The starting design was a nanobody that lay against its target with both its framework and its CDR loops. That target was a Nif11 domain-containing protein from a Bdellovibrionales bacterium, or possibly one domain of it.

Target sequence: MESQSQEQNLSPSPFAVQDFYSELATRVSGYNAKLILDMALIEVGFDFTEVSAEEKKLNCDEAKNLCLELIKQGGPAFQVGKNLYHQIQ

Starting nanobody: QVQLQESGGGLVQAGGSLRLSCAASGRTFSITSMGWFRQAPGKEREFVAAIRWSGDITNYADSVKGRFTISRDNAKNTVYLQMNSLKPEDTAVYYCAALARTRDGDYEPYWGQGTQVTVSS

Predicted complex (target, then binder):
């Protein structure tokens, strides 16, 4: 009962991976946005086996974990993670 | 500030091997991870492999798992990408990348200039 505690919320979030890229790219160059995002995806255990990672829709747990990693990185990533996190709840 | 310099690219036959190197200089103690990305003509830049500086945790794109190996030499501030069983589909410019902490504690991205890998059939 208590073991999961909402850890796996598989409901769709409003975001695909592309949305995170687009928000980062408003603040840094597209190349830096790609580097930041892909390294954050690795940190949260994102699987790159999908047909198109950019179009992949994120469930709520995936989107929240990615936001939290961006917040941890600070700088322009912090702002993206913070802003998008608010939109998942 | 971190500077990255790739080497080891070139022309190779399908089935062959290459080893890319990326030497880091500058504030190398601040690096938290390094990796490789590639960009084929007309395509978006894509992740290939990365290594976390602490703990030696590695990750690979599915398209290269089992064929490519990322490794590092901390004494030389260098990462390597050993590329085996190369396919024409691996043809791309390969970019070294790093994340490093600034003096303010934020993470900042750095890129090398890229090295061309061409795999002929």
């Amino acid at each position: 009962m208590e073991s999961q505690s909402q850890e796996q919320n598989l409901s769709p979030s409003p975001f695909a991976v592309q949305d995170f890229y687009s928000e980062l790219a408003t603040r840094v160059s597209g190349y830096n946005a790609k580097l930041i995002l892909d390294m954050a995806l690795i940190e949260v255990g994102f699987d790159f086996t999908e047909v198109s990672a950019e179009e992949k829709k994120l469930n709520c747990d995936e989107a929240k974990n990615l936001c939290l990693e961006l917040i941890k990185q600070g700088g322009p990533a912090f702002q993206v993670g913070k802003n998008l996190y608010h939109q998942i709840q | 500030q971190v500077q990255l310099q790739e080497s080891g690219g070139g022309l190779v036959q399908a089935g062959g091997s290459l080893r890319l190197s990326c030497a880091a200089s500058g504030r190398t103690f601040s690096i938290t991870s390094m990796g490789w990305f590639r960009q084929a003509p007309g395509k978006e830049r894509e992740f290939v492999a990365a290594i976390r500086w602490s703990g030696d945790i590695t990750n690979y794109a599915d398209s290269v798992k089992g064929r490519f190996t990322i490794s590092r030499d901390n004494a030389k501030n260098t990462v390597y990408l050993q590329m085996n069983s190369l396919k024409p589909e691996d043809t791309a410019v390969y970019y070294c990348a790093a994340l490093a902490r600034t003096r303010d504690g934020d993470y900042e991205p750095y890129w090398g200039q890229g090295t061309q890998v061409t795999v002929s059939s």

Residues are numbered sequentially along each chain, without an antibody scheme. All structures and outcomes here came from computer prediction, and none was confirmed by experiment.

The nanobody covered a helical stretch of the target from Tyr31 to Glu43. Its Phe37, Ala97, Pro109 and Trp111 gathered around the target's Leu35, while its Ala50 and Leu99 met Met39 and its Phe47 and Asn59 met Ile42. Arg52 in CDR2 formed a salt bridge with the target's Glu43, and CDR3 reached across to Gln73 and the glycines after it. Each trial was compared with the reference, meaning the best design up to that point.

The first trial made the substitution Ala98Thr in CDR3, where alanine only grazed the target's Leu35. The variant was predicted to bind far better and became the reference. Threonine hardly touched the target either, but the binder's neighbouring Leu99 gained contact with Ile36, while Pro109 and Arg52 lost some packing. A small, branched side chain may have helped set the shape of CDR3, although the contacts did not explain so large a gain.

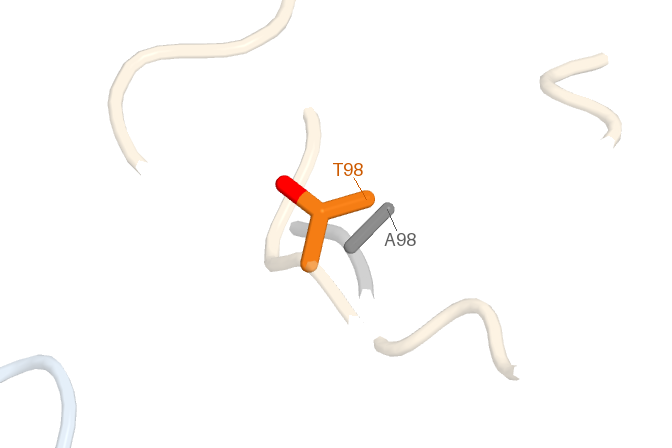
Ala98Thr, with the old side chain in gray and the new one in orange; target residues, blue in these close-ups, are too distant to appear here. Each close-up shows one of several predicted models, with close polar atoms joined by dashes; the text follows the consensus of the predictions, so the two can differ.

Tyr110Ile replaced another CDR3 residue that barely reached the target's Leu35. It came out ahead in the prediction and was carried forward. Isoleucine stayed just as peripheral, but the adjacent Pro109 regained contact with the target's Ile36, so the benefit was probably indirect, through the seating of the loop.

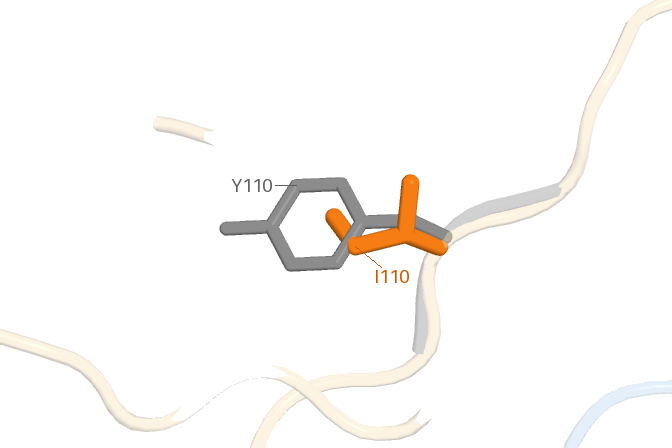
Tyr110Ile, with no target residue near enough to be drawn.

In CDR2, Asn59Lys changed a residue that rested against the target's Ile42. This design scored below the reference. Lysine lay against the target's Phe48 instead, and the binder's Phe37 lost contact with Lys34. A long, charged side chain seemed a poor partner for this hydrophobic patch.

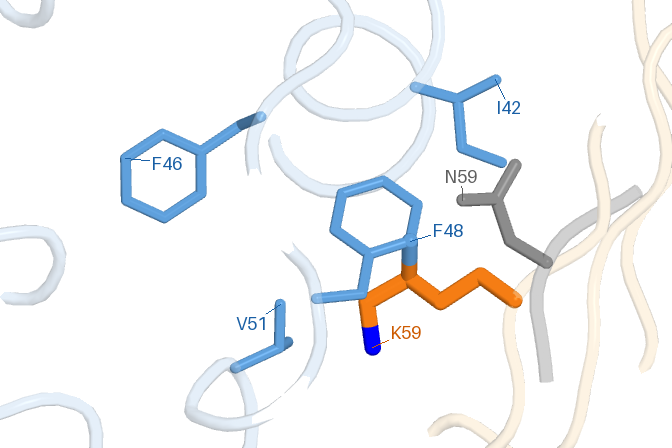
Asn59Lys with the target's Ile42, Phe46, Phe48 and Val51.

Next came Pro109Met, at a CDR3 proline lying against the target's Asn32 and Ile36. The variant fell far behind in the prediction. It could not be placed on the target with confidence, so no new contacts could be read. Proline restricts the backbone as well as offering a compact surface, and flexible methionine may have supplied neither property.

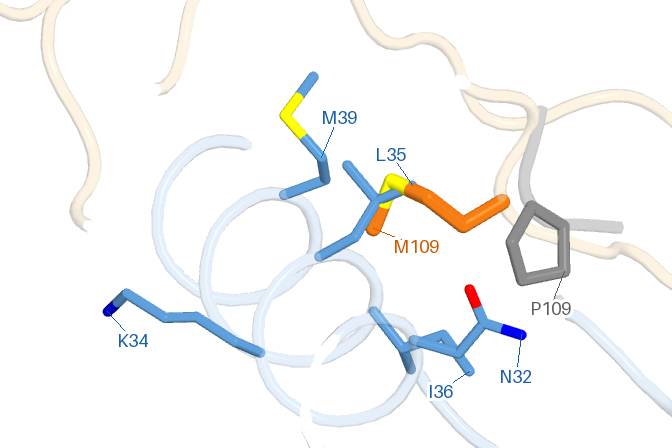
Pro109Met laid onto the reference pose, near the target's Asn32, Lys34, Leu35, Ile36 and Met39.

Ala50Ile enlarged a CDR2 residue that touched the target's Met39. Predicted binding was worse. Isoleucine kept Met39 and also reached Ile42, but the binder's Asn59 lost its own contact with Ile42. The added bulk apparently competed with a neighbour for the same surface.

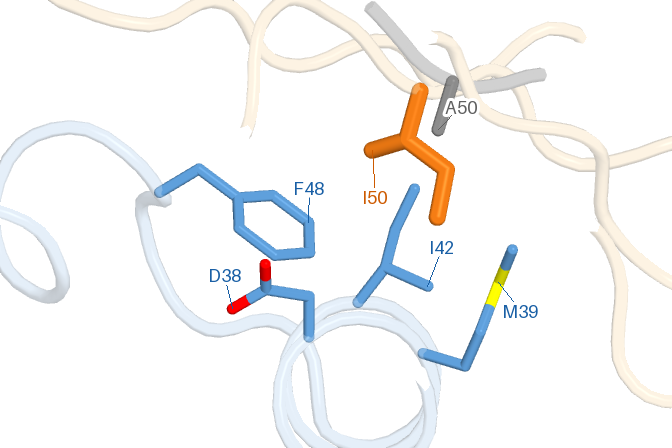
Ala50Ile with the target's Asp38, Met39, Ile42 and Phe48.

Ala50Leu tried a differently branched side chain in place of that same alanine beside Met39. It scored below the reference too. Leucine touched both Met39 and Ile42, and the binder's Ser33 gained Met39, but Phe37 came away from the target's Asp38. Both results suggested that position 50 had little room to spare.

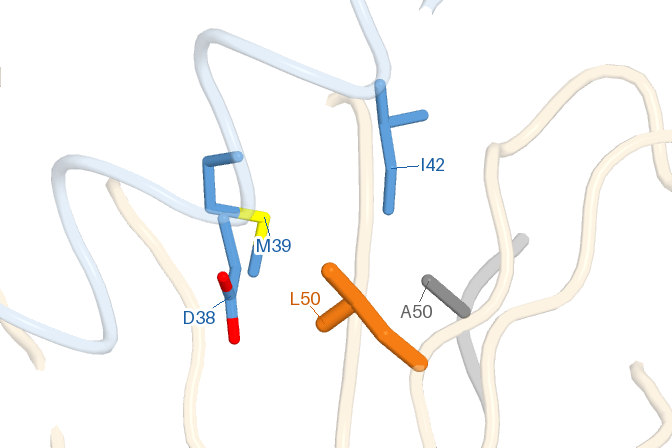
Ala50Leu with the target's Asp38, Met39 and Ile42.

With Thr98Lys, the trials returned to the threonine that only brushed the target's Leu35. The variant was predicted to bind far worse. Lysine made no more contact than threonine had, yet the interface rearranged. New hydrogen bonds formed to the target's Glu43 and Thr49, while the Arg52 salt bridge disappeared, along with packing on Asp38 and Ile42. This fitted the idea that position 98 shaped the binder and needed a compact residue.

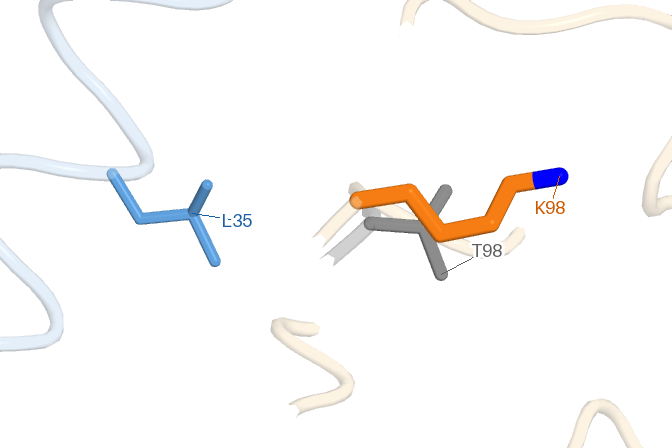
Thr98Lys with the target's Leu35.

Pro109Arg put a long, charged residue where proline met the target's Asn32 and Ile36. It scored far below the reference. As with methionine, no reliable binding arrangement emerged, which strengthened the inference that proline's rigidity or compactness mattered.

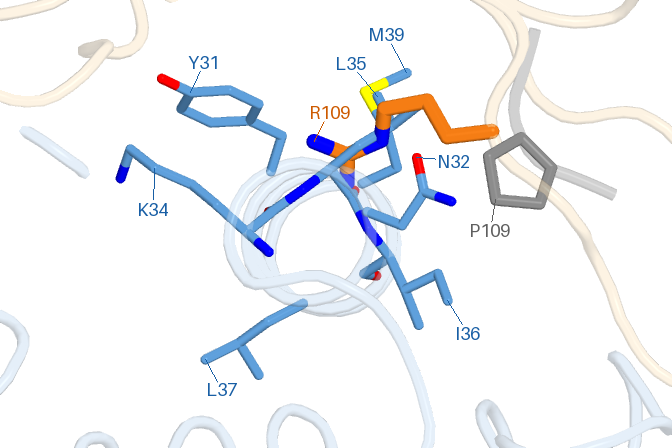
Pro109Arg laid onto the reference pose, near target residues including Asn32, Leu35 and Ile36.

The following trial combined Met34Arg/Ala97Ser/Ile110Leu. The binder's Met34 had scarcely touched the target's Met39, Ala97 had packed against Leu35, and Ile110 had only skimmed Leu35. Together the substitutions came out behind in the prediction. Each new residue made much the same contact as the old, but Phe47 lost the target's Ile42 and Phe48, and Arg52 traded its salt bridge for simple packing on Glu43. Those losses may have outweighed a new hydrogen bond from Ser33 to Glu43, though no single substitution could be blamed.

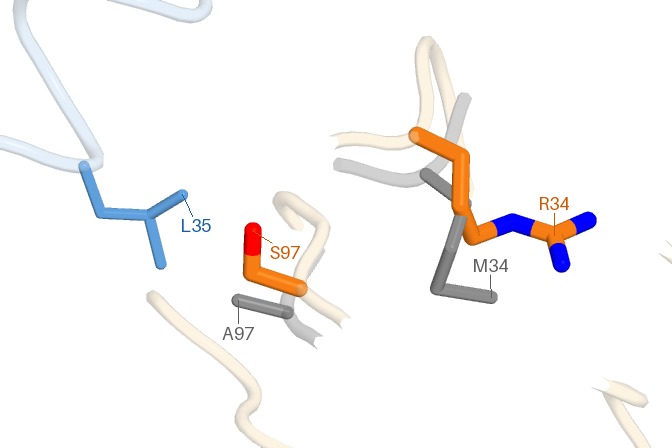
Ala97Ser and Met34Arg with the target's Leu35.

Leu99Thr shortened a CDR3 side chain that spanned the target's Leu35, Ile36 and Met39. The design was predicted to bind worse. Threonine held Ile36 and Met39 but missed Leu35, and the Arg52 salt bridge was lost as Ser33 took up hydrogen bonding to Glu43. A shorter, more polar residue probably covered this hydrophobic surface less well.

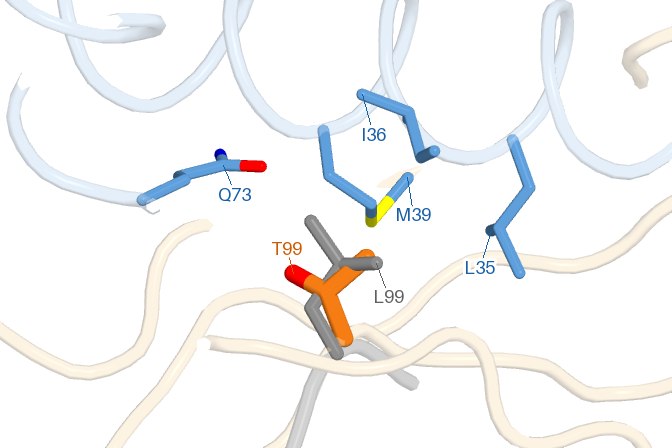
Leu99Thr with the target's Leu35, Ile36, Met39 and Gln73.

Tyr107Thr altered the CDR3 residue that both packed against the target's Gln73 and made a backbone-to-backbone hydrogen bond with it. The result scored far below the reference. Threonine kept both interactions, so the contacts did not account for the drop. The broad aromatic ring may have provided coverage or loop support that a small side chain could not.

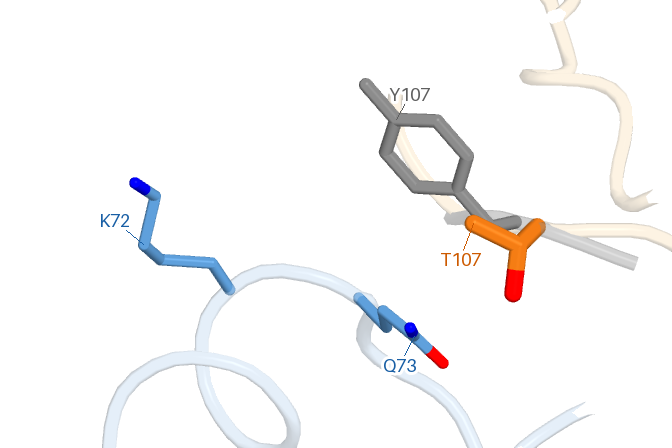
Tyr107Thr with the target's Lys72 and Gln73.

Leu99Tyr brought an aromatic ring to the site where leucine touched the target's Leu35, Ile36 and Met39. In the prediction it came out far behind. Tyrosine retained Ile36 and reached Gln73, but gave up Leu35 and Met39, and the binder's Phe47 lost Ile42. With both a smaller and a larger replacement missing Leu35, leucine appeared well matched in size and shape.

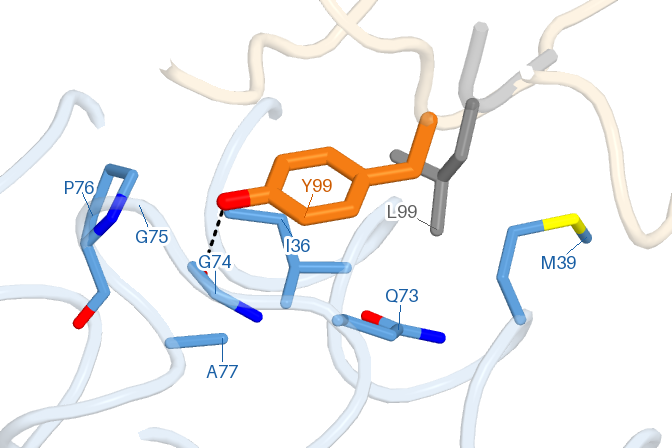
Leu99Tyr with the target's Ile36, Met39 and Gln73 through Ala77.

Met34Val/Tyr107Pro/Pro109Phe then changed a residue on the fringe of the target's Met39, the partner of Gln73, and the proline against Asn32 and Ile36. This combination was predicted to bind far worse, and it yielded no trustworthy pose. Proline at 107 lacks a backbone NH to donate, and replacing Pro109 had already been costly, but the individual effects could not be separated.

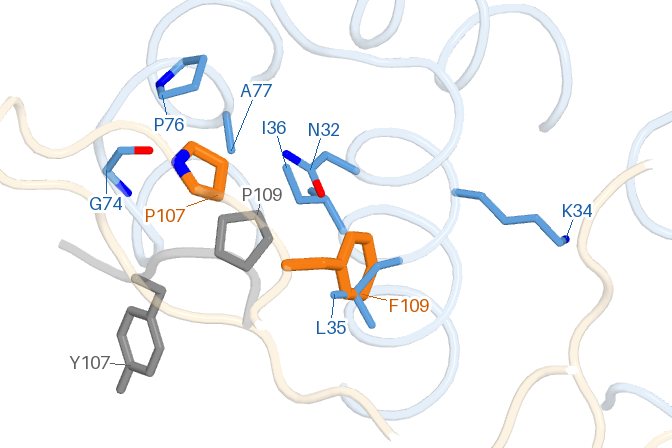
Pro109Phe and Tyr107Pro laid onto the reference pose, near target residues including Asn32, Ile36 and Gly74.

Ser33Ala/Gly35Leu/Asn59Ile altered two CDR1 residues that hardly reached the target's Met39, together with the asparagine on Ile42. The variant came out ahead in the prediction and became the reference. Ala33 now packed against Met39, the binder's new Leu35 touched the target's Leu35, Met39 and Ile42, and Ile59 kept Ile42. The binder's Leu99 also gained Gln73, while Phe47 lost Ile42 and Asp62 lost Thr49. Fuller hydrophobic coverage of the helix was the likely reason, with the credit belonging to the set as a whole.

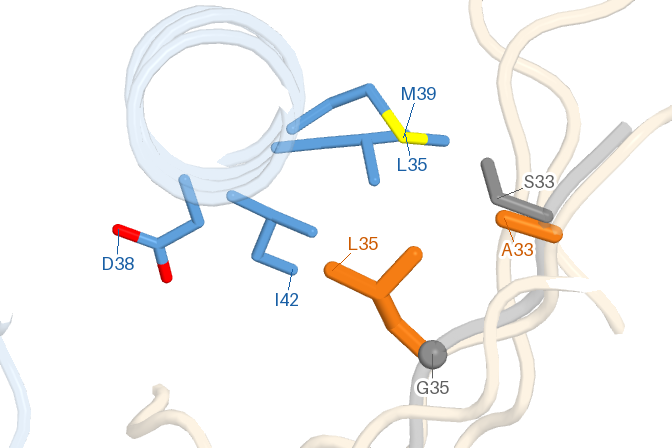
Gly35Leu and Ser33Ala with the target's Leu35, Asp38, Met39 and Ile42.

Tyr107Trp exchanged the ring beside the target's Gln73 for a larger one. It scored about level with the reference and was not kept. Tryptophan preserved the packing and the backbone hydrogen bond, and the binder's Gln39 gained a hydrogen bond to the target's Tyr31. Set beside the threonine result, this suggested that either large aromatic could serve.

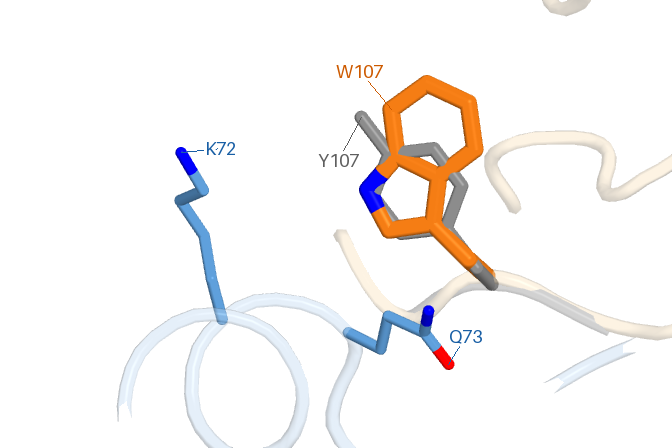
Tyr107Trp with the target's Lys72 and Gln73.

Ala50Leu was tried again in the new setting, where alanine only grazed the target's Ile42. This time predicted binding was far worse. Leucine reached Ile42, but the binder's Leu35 lost it, and Phe37 and Phe47 came away from Asp38 and Phe48, respectively, despite gains elsewhere. With the binder's position 35 now filled, extra bulk at 50 probably crowded the interface further.

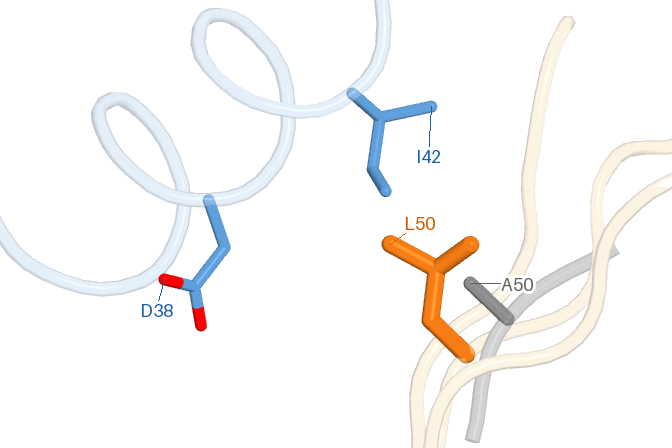
Ala50Leu with the target's Asp38 and Ile42.

The best design overall therefore carried Ser33Ala/Gly35Leu/Asn59Ile/Ala98Thr/Tyr110Ile. It was predicted to bind far better than the start, with a confidently modelled interface.

Final nanobody: QVQLQESGGGLVQAGGSLRLSCAASGRTFSITAMLWFRQAPGKEREFVAAIRWSGDITIYADSVKGRFTISRDNAKNTVYLQMNSLKPEDTAVYYCATLARTRDGDYEPIWGQGTQVTVSS

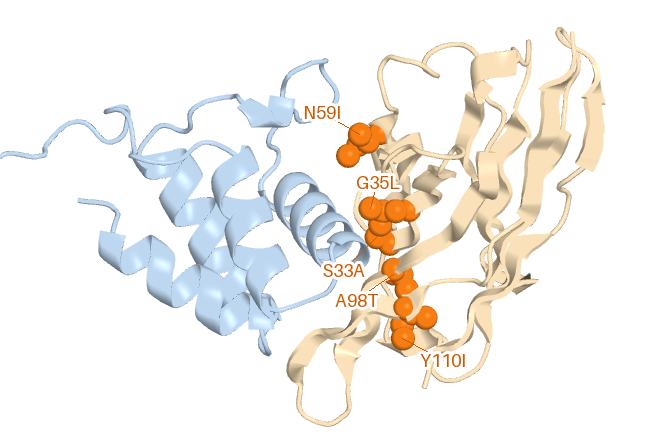
The final complex, with the target in pale blue, the binder in pale orange and the side chains that differ from the start as orange spheres.

For this target, the predictions favored close hydrophobic coverage of its Leu35, Ile36, Met39 and Ile42. On the binder, that meant leucine at 99, proline at 109, and Ala33, Leu35 and Ile59 as a group, with a small alanine left at 50. Position 107 did best with a large aromatic beside the target's Gln73. Thr98 and Ile110 helped despite scarcely touching the target. Phe37, Phe47, Trp111 and the Arg52 salt bridge to the target's Glu43 persisted in the final interface, though those residues were never varied.

The predictions argued against replacing the binder's Pro109, enlarging Ala50, shrinking Tyr107, putting threonine or tyrosine at 99, and introducing lysine at 59 or 98. A new contact was no guarantee of improvement, particularly when it came at a neighbour's expense.